Client: The target is small ribosomal subunit protein eS24 from Archaea, and the binder is a 93-residue minibinder.
Target sequence: MKIEIESREENKLLNRIEVRYRAIHAKEKTPSREEARNQIAANLQVPKELVIIDYQKSKFGKNYTEGYAKIYKTKEEAMALEPDFLLIRNGLKSKEGDQNAKA
Starting binder sequence: QESFRRRLRRLFRFFERALEFLSSPEAAEIKSKSEARREFFRIIRDRLREFLREARDEEDRRELRRLRERFSRAFFRRFPDLEEEVRREAAQQ

Computed backbone of the complex, before any changes:
Amino acid sequence: MKIEIESREENKLLNRIEVRYRAIHAKEKTPSREEARNQIAANLQVPKELVIIDYQKSKFGKNYTEGYAKIYKTKEEAMALEPDFLLIRNGLKSKEGDQNAKA
Amino acid sequence: QESFRRRLRRLFRFFERALEFLSSPEAAEIKSKSEARREFFRIIRDRLREFLREARDEEDRRELRRLRERFSRAFFRRFPDLEEEVRREAAQQ
């Protein structure tokens, strides 16, 4: 998988970088959010824990997936602003207790 | 599990930095990005509403209301052009 950065804008009000990207892949191999997080972190040379994948949208028959990522200056700022479901999805917060009880 | 008070202190630290930025000369350079300014206000407003619903201590609620007032005052002092737009949006809801 290869990441192509479509745009990269600083949002000084939210103290974050807002990134639109494409993940280039085999047509049937839509990348996981974790794979995208790793590649975006590497591409931008930032710690993975500062990268929040907001969404990825695949298009049928395409060799790419479109995505939106937010890069914060600190983990504390990400945890202050992001809803819990995004923090959990991005591995910054655990669903501790819930998953074991339901499985 | 992270406690409510720990999350509240983290929110306050973020707001103090945001308020400091809003009073800085750098904030004046943002007026060409109207949508980003409105989104920022909405995100902050929504986070404060979530904390106010969750708060069980009247002192915490009082502090959150003061923070909301401080933020609104600083935001609209910096971006007075948005005050009418934000009021208009609220009236449509």
Every structure and every effect on binding discussed here is computed by a model; none is measured in an experiment.

Client: The first mutation is Ala36Gln, in the binder's helix 3. Ala36 makes only slight contact with the target's Leu13. Would the Ala36Gln mutant bind the target better or worse than the starting design?

Consultant: Better, according to the predictions, so Gln36 is carried forward. The new side chain hydrogen-bonds to the target's Glu9 and packs against its Asn11. A likely reason is that a longer, polar side chain can reach polar neighbours that alanine's methyl group cannot engage.

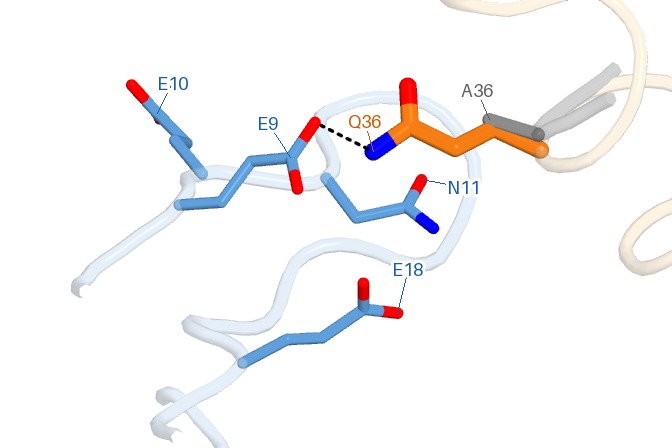
Close-up of Ala36Gln, with the old side chain in gray, the new one in orange and the target's Glu9, Glu10, Asn11 and Glu18 in blue. Only one of the repeated predictions is pictured each time, with dashes for its possible hydrogen bonds; the description keeps to bonds found in a majority of the models.

Client: Next is Arg10Phe, in helix 1. In the running best, Arg10 packs against the target's Glu76 and Met79. Should this mutant be considered a downgrade?

Consultant: Yes, a predicted downgrade, and Arg10 stays. Phe10 still packs against Glu76 but no longer against Met79. Phenylalanine also brings no positive charge to set against the acidic Glu76, which probably contributes to the loss.

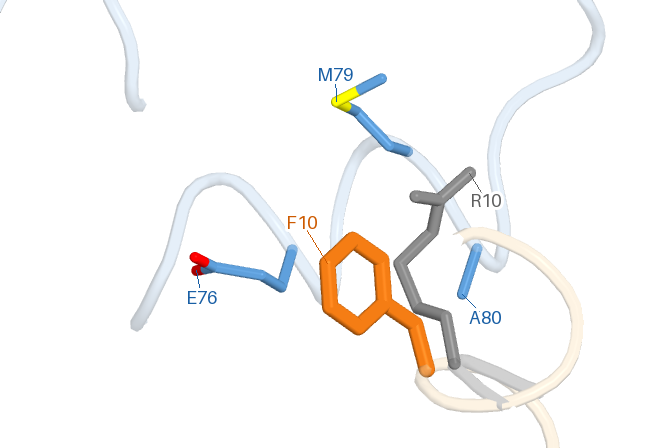
Close-up of Arg10Phe beside the target's Glu76, Met79 and Ala80.

Client: Ile44Leu is a subtle change in helix 3, where Ile44 only grazes the target's Leu81. Would it tighten or loosen the grip on the target?

Consultant: It is expected to loosen it, so Ile44 stays. Leu44 has no lasting contact with the target, and the surroundings rearrange. Binder residues Phe14 and Leu22 gain some packing, but Arg13 loses its salt bridge with the target's Glu76 and Arg37 no longer packs against Leu13. The losses may outweigh the gains, though the contacts don't settle why so small a change in shape matters.

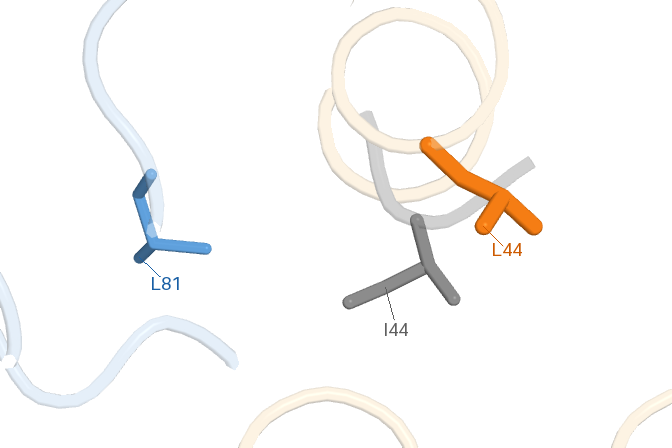
Close-up of Ile44Leu beside the target's Leu81.

Client: Arg17Ala is in helix 1, where Arg17 forms a salt bridge with the target's Glu77. Does the mutation leave binding intact?

Consultant: No, it is predicted to impair binding severely, and Arg17 is kept. The model finds no reliable placement for this mutant, so there are no new contacts to interpret. Alanine has neither the charge nor the length to replace the salt bridge, and that is the likeliest cause.

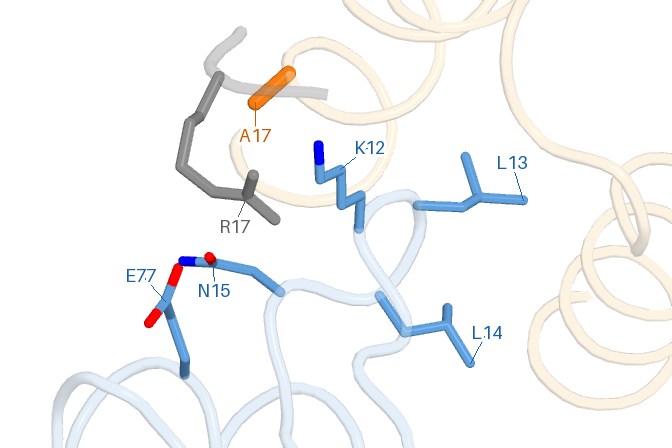
Close-up of Arg17Ala with the target's Lys12, Leu13, Leu14, Asn15 and Glu77.

Client: Now Phe40Leu, in helix 3. Phe40 packs against two target leucines, Leu13 and Leu14. Does the mutation sacrifice binding strength?

Consultant: Yes, some predicted strength is sacrificed, and the running best keeps Phe40. Leu40 packs against the same two leucines, so the list of contacts doesn't explain the drop. Leucine is smaller and lacks the aromatic ring, so it may simply cover less of that greasy surface.

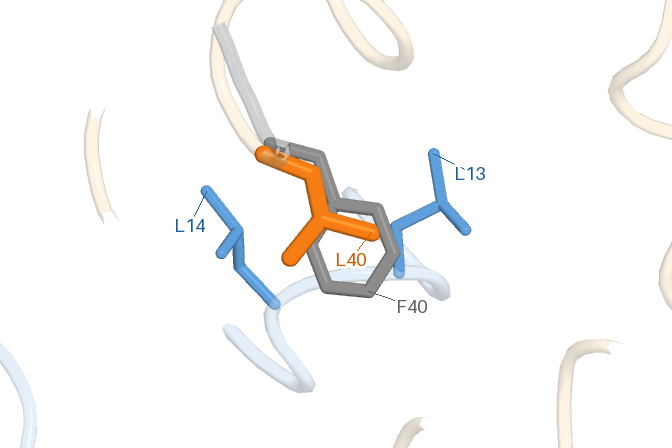
Close-up of Phe40Leu beside the target's Leu13 and Leu14.

Client: At the same position, Phe40Lys replaces the aromatic ring with a charged chain, again facing the target's Leu13 and Leu14. Does that compromise recognition of the target?

Consultant: Yes, recognition is badly compromised in the predictions, and Phe40 remains. The model cannot settle on a trustworthy arrangement for the mutant. A likely reason is that lysine's charge is poorly suited to a spot lined by two leucines, which offer it no partner.

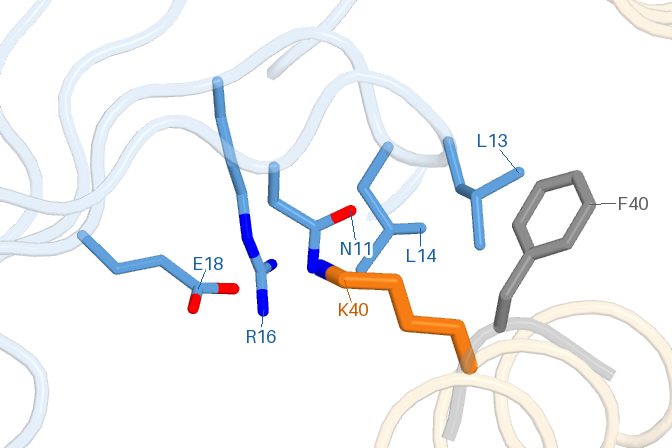
Close-up of Phe40Lys, laid onto the earlier design's pose, with the target's Asn11, Leu13, Leu14, Arg16 and Glu18.

Client: Ile43Leu is also in helix 3, where Ile43 packs against the target's Leu14. Would this mutant bind better or worse than the running best?

Consultant: Neither; the prediction is about the same, and Ile43 is retained. Leu43 packs against Leu14 and also reaches Leu81. The two side chains are similar in size and equally greasy, which probably explains why the swap is tolerated.

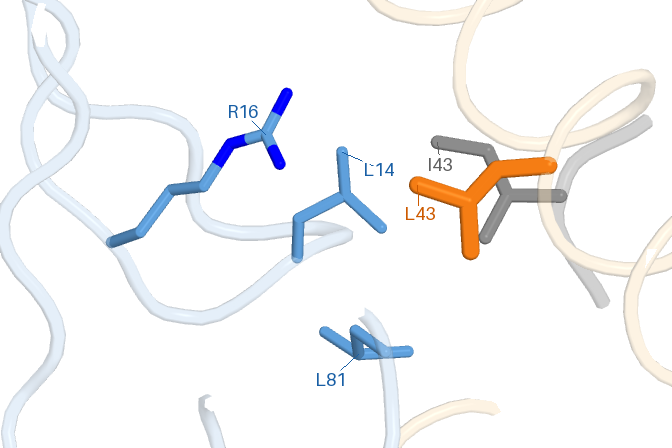
Close-up of Ile43Leu beside the target's Leu14, Arg16 and Leu81.

Client: Further along helix 3, Glu54Gln removes a negative charge. Glu54 has no lasting contact with the target. Is the mutant a downgrade from the running best?

Consultant: No, it is a large predicted upgrade, and Gln54 joins Gln36 in the running best. Gln54 hydrogen-bonds to the target's Asp84. Nearby, the binder's Arg47 now forms a salt bridge with Asp84 and packs against Glu82, while Ile43 reaches Leu81. Gln36 loses its packing against Asn11. Glutamine is neutral, so it likely avoids the repulsion a glutamate would meet near Asp84.

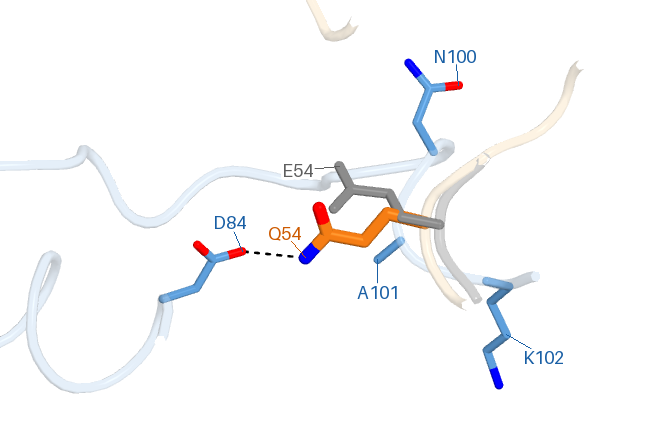
Close-up of Glu54Gln, with the old binder laid onto the new pose and the target's Asp84, Asn100, Ala101 and Lys102 shown.

Client: Ala18Arg puts a long, charged side chain in helix 1, at a position with no lasting target contact. Would it tighten or loosen the grip?

Consultant: Loosen it, and by a lot, in the predictions; Ala18 stays. Yet Arg18 makes plenty of contacts: it hydrogen-bonds to the backbone of the target's Lys12 and Leu13 and packs against Leu13 and Asn15. Elsewhere, Arg37 loses its packing on Leu13, Ile43 loses Leu81, and Arg47 loses a hydrogen bond to the backbone of Met79. Fitting in so large a side chain may disturb better contacts, so a new contact isn't automatically a gain.

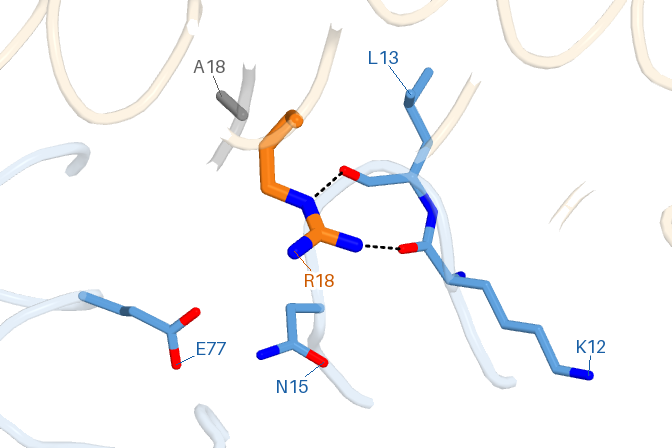
Close-up of Ala18Arg with the target's Lys12, Leu13, Asn15 and Glu77.

Client: Phe4Asp is near the start of helix 1. Phe4 doesn't touch the target in any lasting way. Does the mutation leave binding intact?

Consultant: No, binding is predicted to be far weaker, and Phe4 is kept. Asp4 doesn't touch the target either, so the effect must be indirect. Arg17 gains packing on the target's Glu77, but Ile43 loses Leu81, Arg47 loses its salt bridge with Asp84, and Glu50 loses its hydrogen bond to the backbone of Asp84. Perhaps Phe4 helps hold the binder's own fold together, a job ill-suited to a charged aspartate, but the contacts alone cannot show this.

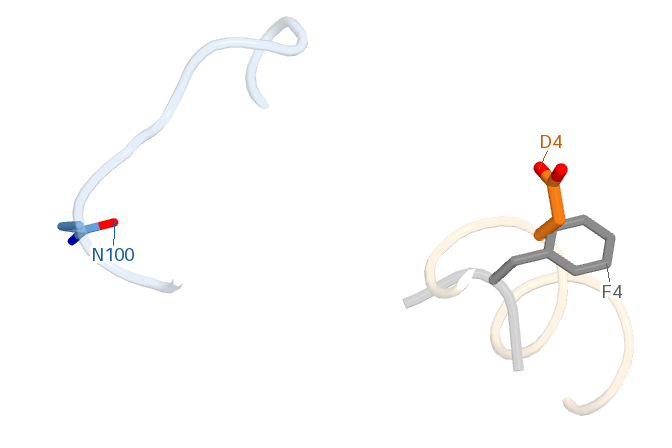
Close-up of Phe4Asp with the target's Asn100.

Client: Phe14Val trims a large side chain in the middle of helix 1. Phe14 packs against the target's Glu77, Ala80 and Leu81. Does the mutation sacrifice binding strength?

Consultant: No, strength improves in the predictions, and Val14 is carried forward with Gln36 and Gln54. Val14 packs against Glu76, Glu77 and Ala80. The neighbouring Phe15 takes up packing against Leu81, Arg17 forms a salt bridge with Glu76, and the binder's Lys33 forms one with Glu9. Arg47 gives up its packing on Leu81. The smaller valine probably leaves room for these neighbours to settle.

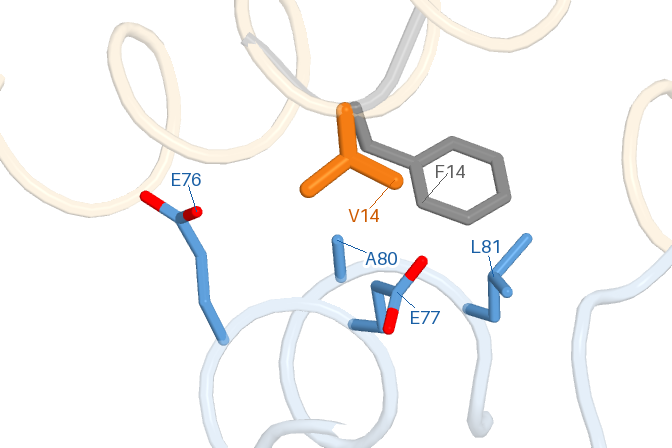
Close-up of Phe14Val beside the target's Glu76, Glu77, Ala80 and Leu81.

Client: With Val14 in place, Phe40Leu comes up again. Phe40 still packs against the target's Leu13 and Leu14. Does the mutation compromise recognition now?

Consultant: Yes, and the predicted loss is larger than in the earlier background, so Phe40 stays. Leu40 again packs against both leucines. This time, though, Arg47 stops packing on the target's Glu82, and Glu50 loses both its packing on Asp84 and its hydrogen bond to that residue's backbone. The smaller side chain may support the surrounding interface less well.

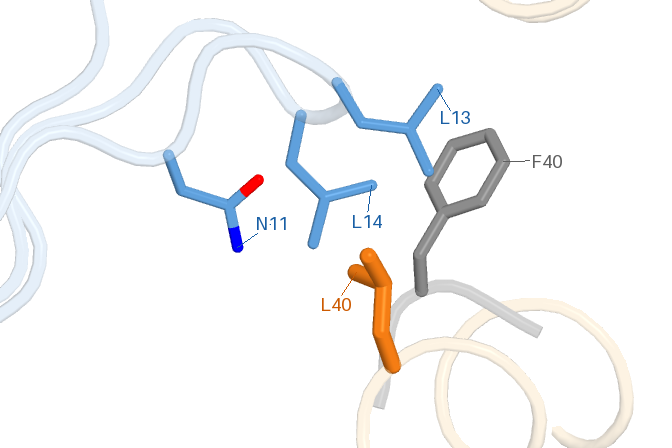
Close-up of Phe40Leu in the Val14 background, with the target's Asn11, Leu13 and Leu14.

Client: Ser34Asp adds a negative charge to helix 3 at a position with no lasting target contact. Would this mutant bind better or worse than the running best?

Consultant: About the same, by prediction, and Ser34 is retained. Asp34 has no lasting contact either. Ile43 no longer packs on the target's Leu81, apparently at little cost. With no target residue close by, the added charge probably has little to act on.

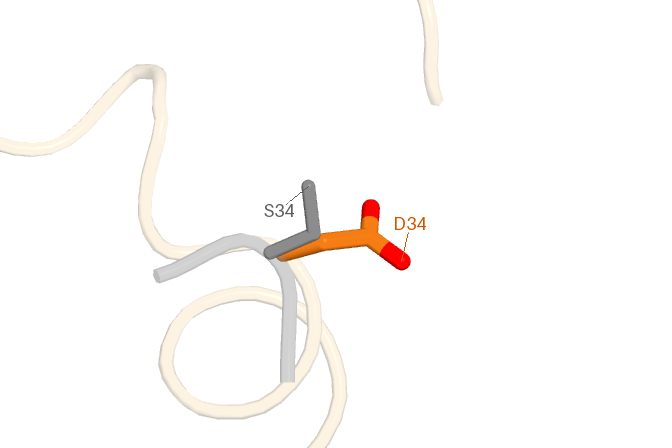
Close-up of Ser34Asp, with no target residue near enough to be drawn.

Client: Arg47, in helix 3, is busy. It hydrogen-bonds to the backbone of the target's Met79, Ala80 and Glu82, packs against Glu82 and Pro83, and forms a salt bridge with Asp84. Is Arg47Leu a downgrade?

Consultant: Yes, a predicted downgrade, so Arg47 remains. Leu47 packs against Leu81 instead, while Phe15 and Ile43 lose their packing there and Glu50 loses its hydrogen bond to the backbone of Asp84. Arg10, Arg17 and Phe21 pick up contacts, but evidently not enough to compensate. Leucine can neither hydrogen-bond through its side chain nor pair with Asp84.

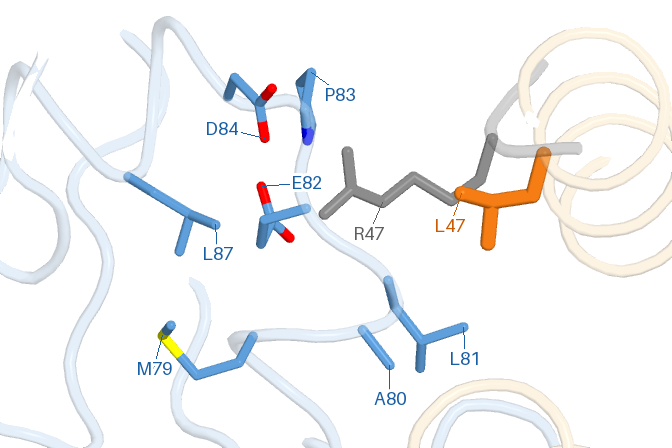
Close-up of Arg47Leu with the target's Met79, Ala80, Leu81, Glu82, Pro83, Asp84 and Leu87.

Client: Arg47Ala cuts the same side chain back to a methyl group, putting all those contacts with Met79 through Asp84 at stake. Does it tighten or loosen the grip?

Consultant: It loosens it greatly, the model predicts, and Arg47 stays. The binder adopts a different pose, in which Ala47 has only a faint contact with the target's Leu14. Alanine is too short and too inert to replace what arginine does, which likely accounts for much of the loss.

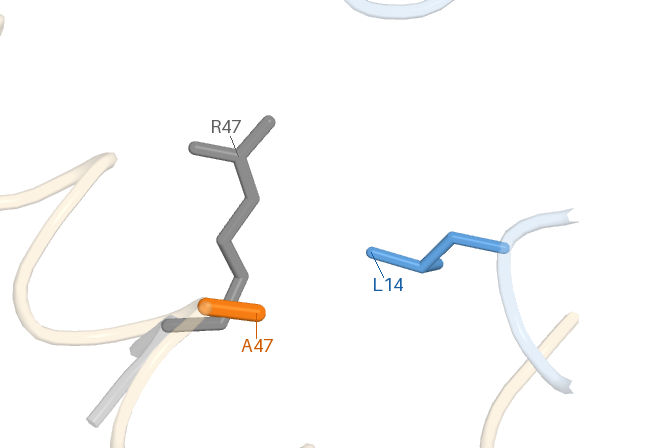
Close-up of Arg47Ala, with the old binder laid onto the new pose and the target's Leu14 shown.

Client: Arg47Phe offers bulk and an aromatic ring in place of the charge and hydrogen bonds. Does that leave binding intact?

Consultant: No, it is predicted to impair binding severely, and the running best is unchanged. The pose shifts, and Phe47 packs against the target's Leu81. Val14 moves onto Leu81 too, leaving Glu76 and Ala80, while Phe15 loses Leu81. Greasy bulk apparently cannot stand in for arginine's charge and polarity here.

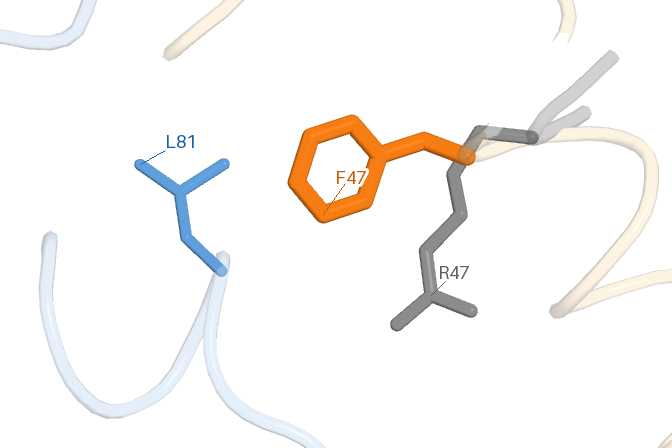
Close-up of Arg47Phe, with the old binder laid onto the new pose and the target's Leu81 shown.

Client: Arg47Asn keeps a polar side chain but gives up length and charge, with the same backbone and Asp84 contacts at risk. Does it sacrifice binding strength?

Consultant: Yes, a great deal of it, in the predictions, and Arg47 is kept. Asn47 makes only marginal contact with the target's Ala80. Phe21 and Leu22 gain packing, but Val14 loses Glu76 and Phe15 loses Leu81. Polarity alone seems insufficient; asparagine is shorter than arginine and carries no charge to pair with Asp84.

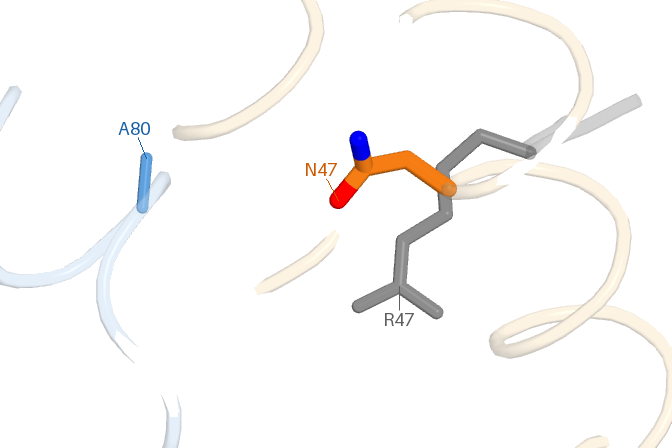
Close-up of Arg47Asn, with the old binder laid onto the new pose and the target's Ala80 shown.

Client: Phe15Trp enlarges an aromatic side chain in helix 1. Phe15 packs against the target's Leu81. Does the mutation compromise recognition?

Consultant: Yes, severely, by prediction, and Phe15 stays. Trp15 has no lasting target contact. Leu11 and Phe21 gain packing and Arg17 switches its salt bridge from Glu76 to Glu77, but Lys33 loses its salt bridge with Glu9 and Gln36 its hydrogen bond to the backbone of Glu10. Tryptophan is probably too bulky for the space phenylalanine fills.

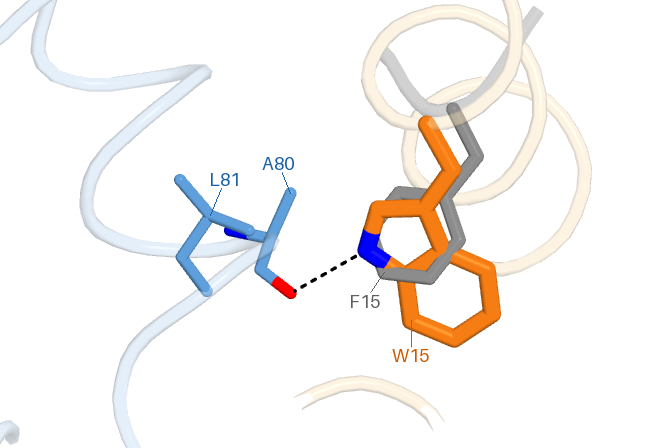
Close-up of Phe15Trp with the target's Ala80 and Leu81.

Client: Which design stands as the overall best?

Consultant: The one carrying Ala36Gln/Glu54Gln/Phe14Val, which is predicted to bind far better than the starting design.
Final binder sequence: QESFRRRLRRLFRVFERALEFLSSPEAAEIKSKSEQRREFFRIIRDRLREFLRQARDEEDRRELRRLRERFSRAFFRRFPDLEEEVRREAAQQ

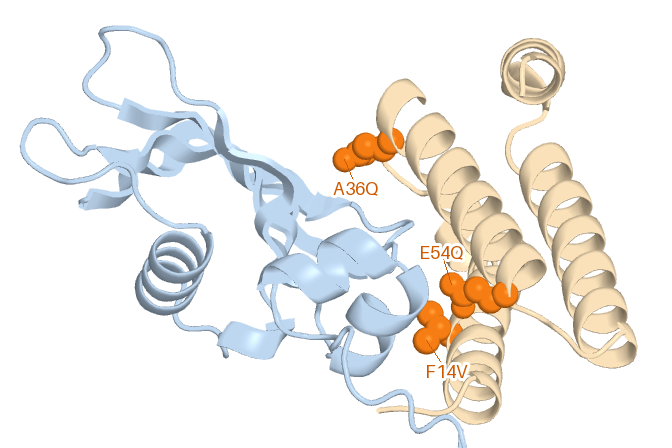
The whole final complex, with the target in pale blue, the binder in pale orange and the side chains that differ from the start as orange spheres.

Client: What, then, does this target want from a binder?

Consultant: The predictions favor a greasy centre ringed by well-placed charge and polarity. Phe40 belongs over the target's Leu13 and Leu14: leucine is weaker there in both backgrounds, and lysine is far worse. Position 43 needs a greasy side chain near Leu14 and Leu81, with isoleucine and leucine about equal. Phe15 suits Leu81 where tryptophan does not, while position 14 favors the smaller valine.

Around that centre, the target's acidic residues call for arginine. Arg10 and Arg17 serve Glu76 and Glu77, and Arg47 combines a salt bridge to Asp84 with backbone hydrogen bonds; leucine, alanine, phenylalanine and asparagine all fall short there. Neutral, polar glutamines suit position 36, near Glu9 and Asn11, and position 54, beside Asp84.

What to avoid is a glutamate at 54, a bulky arginine at 18, and the loss of Phe4 or Ile44, whose roles seem largely indirect. Position 34 tolerates either serine or aspartate. New contacts are worth having only if they leave the established ones in place.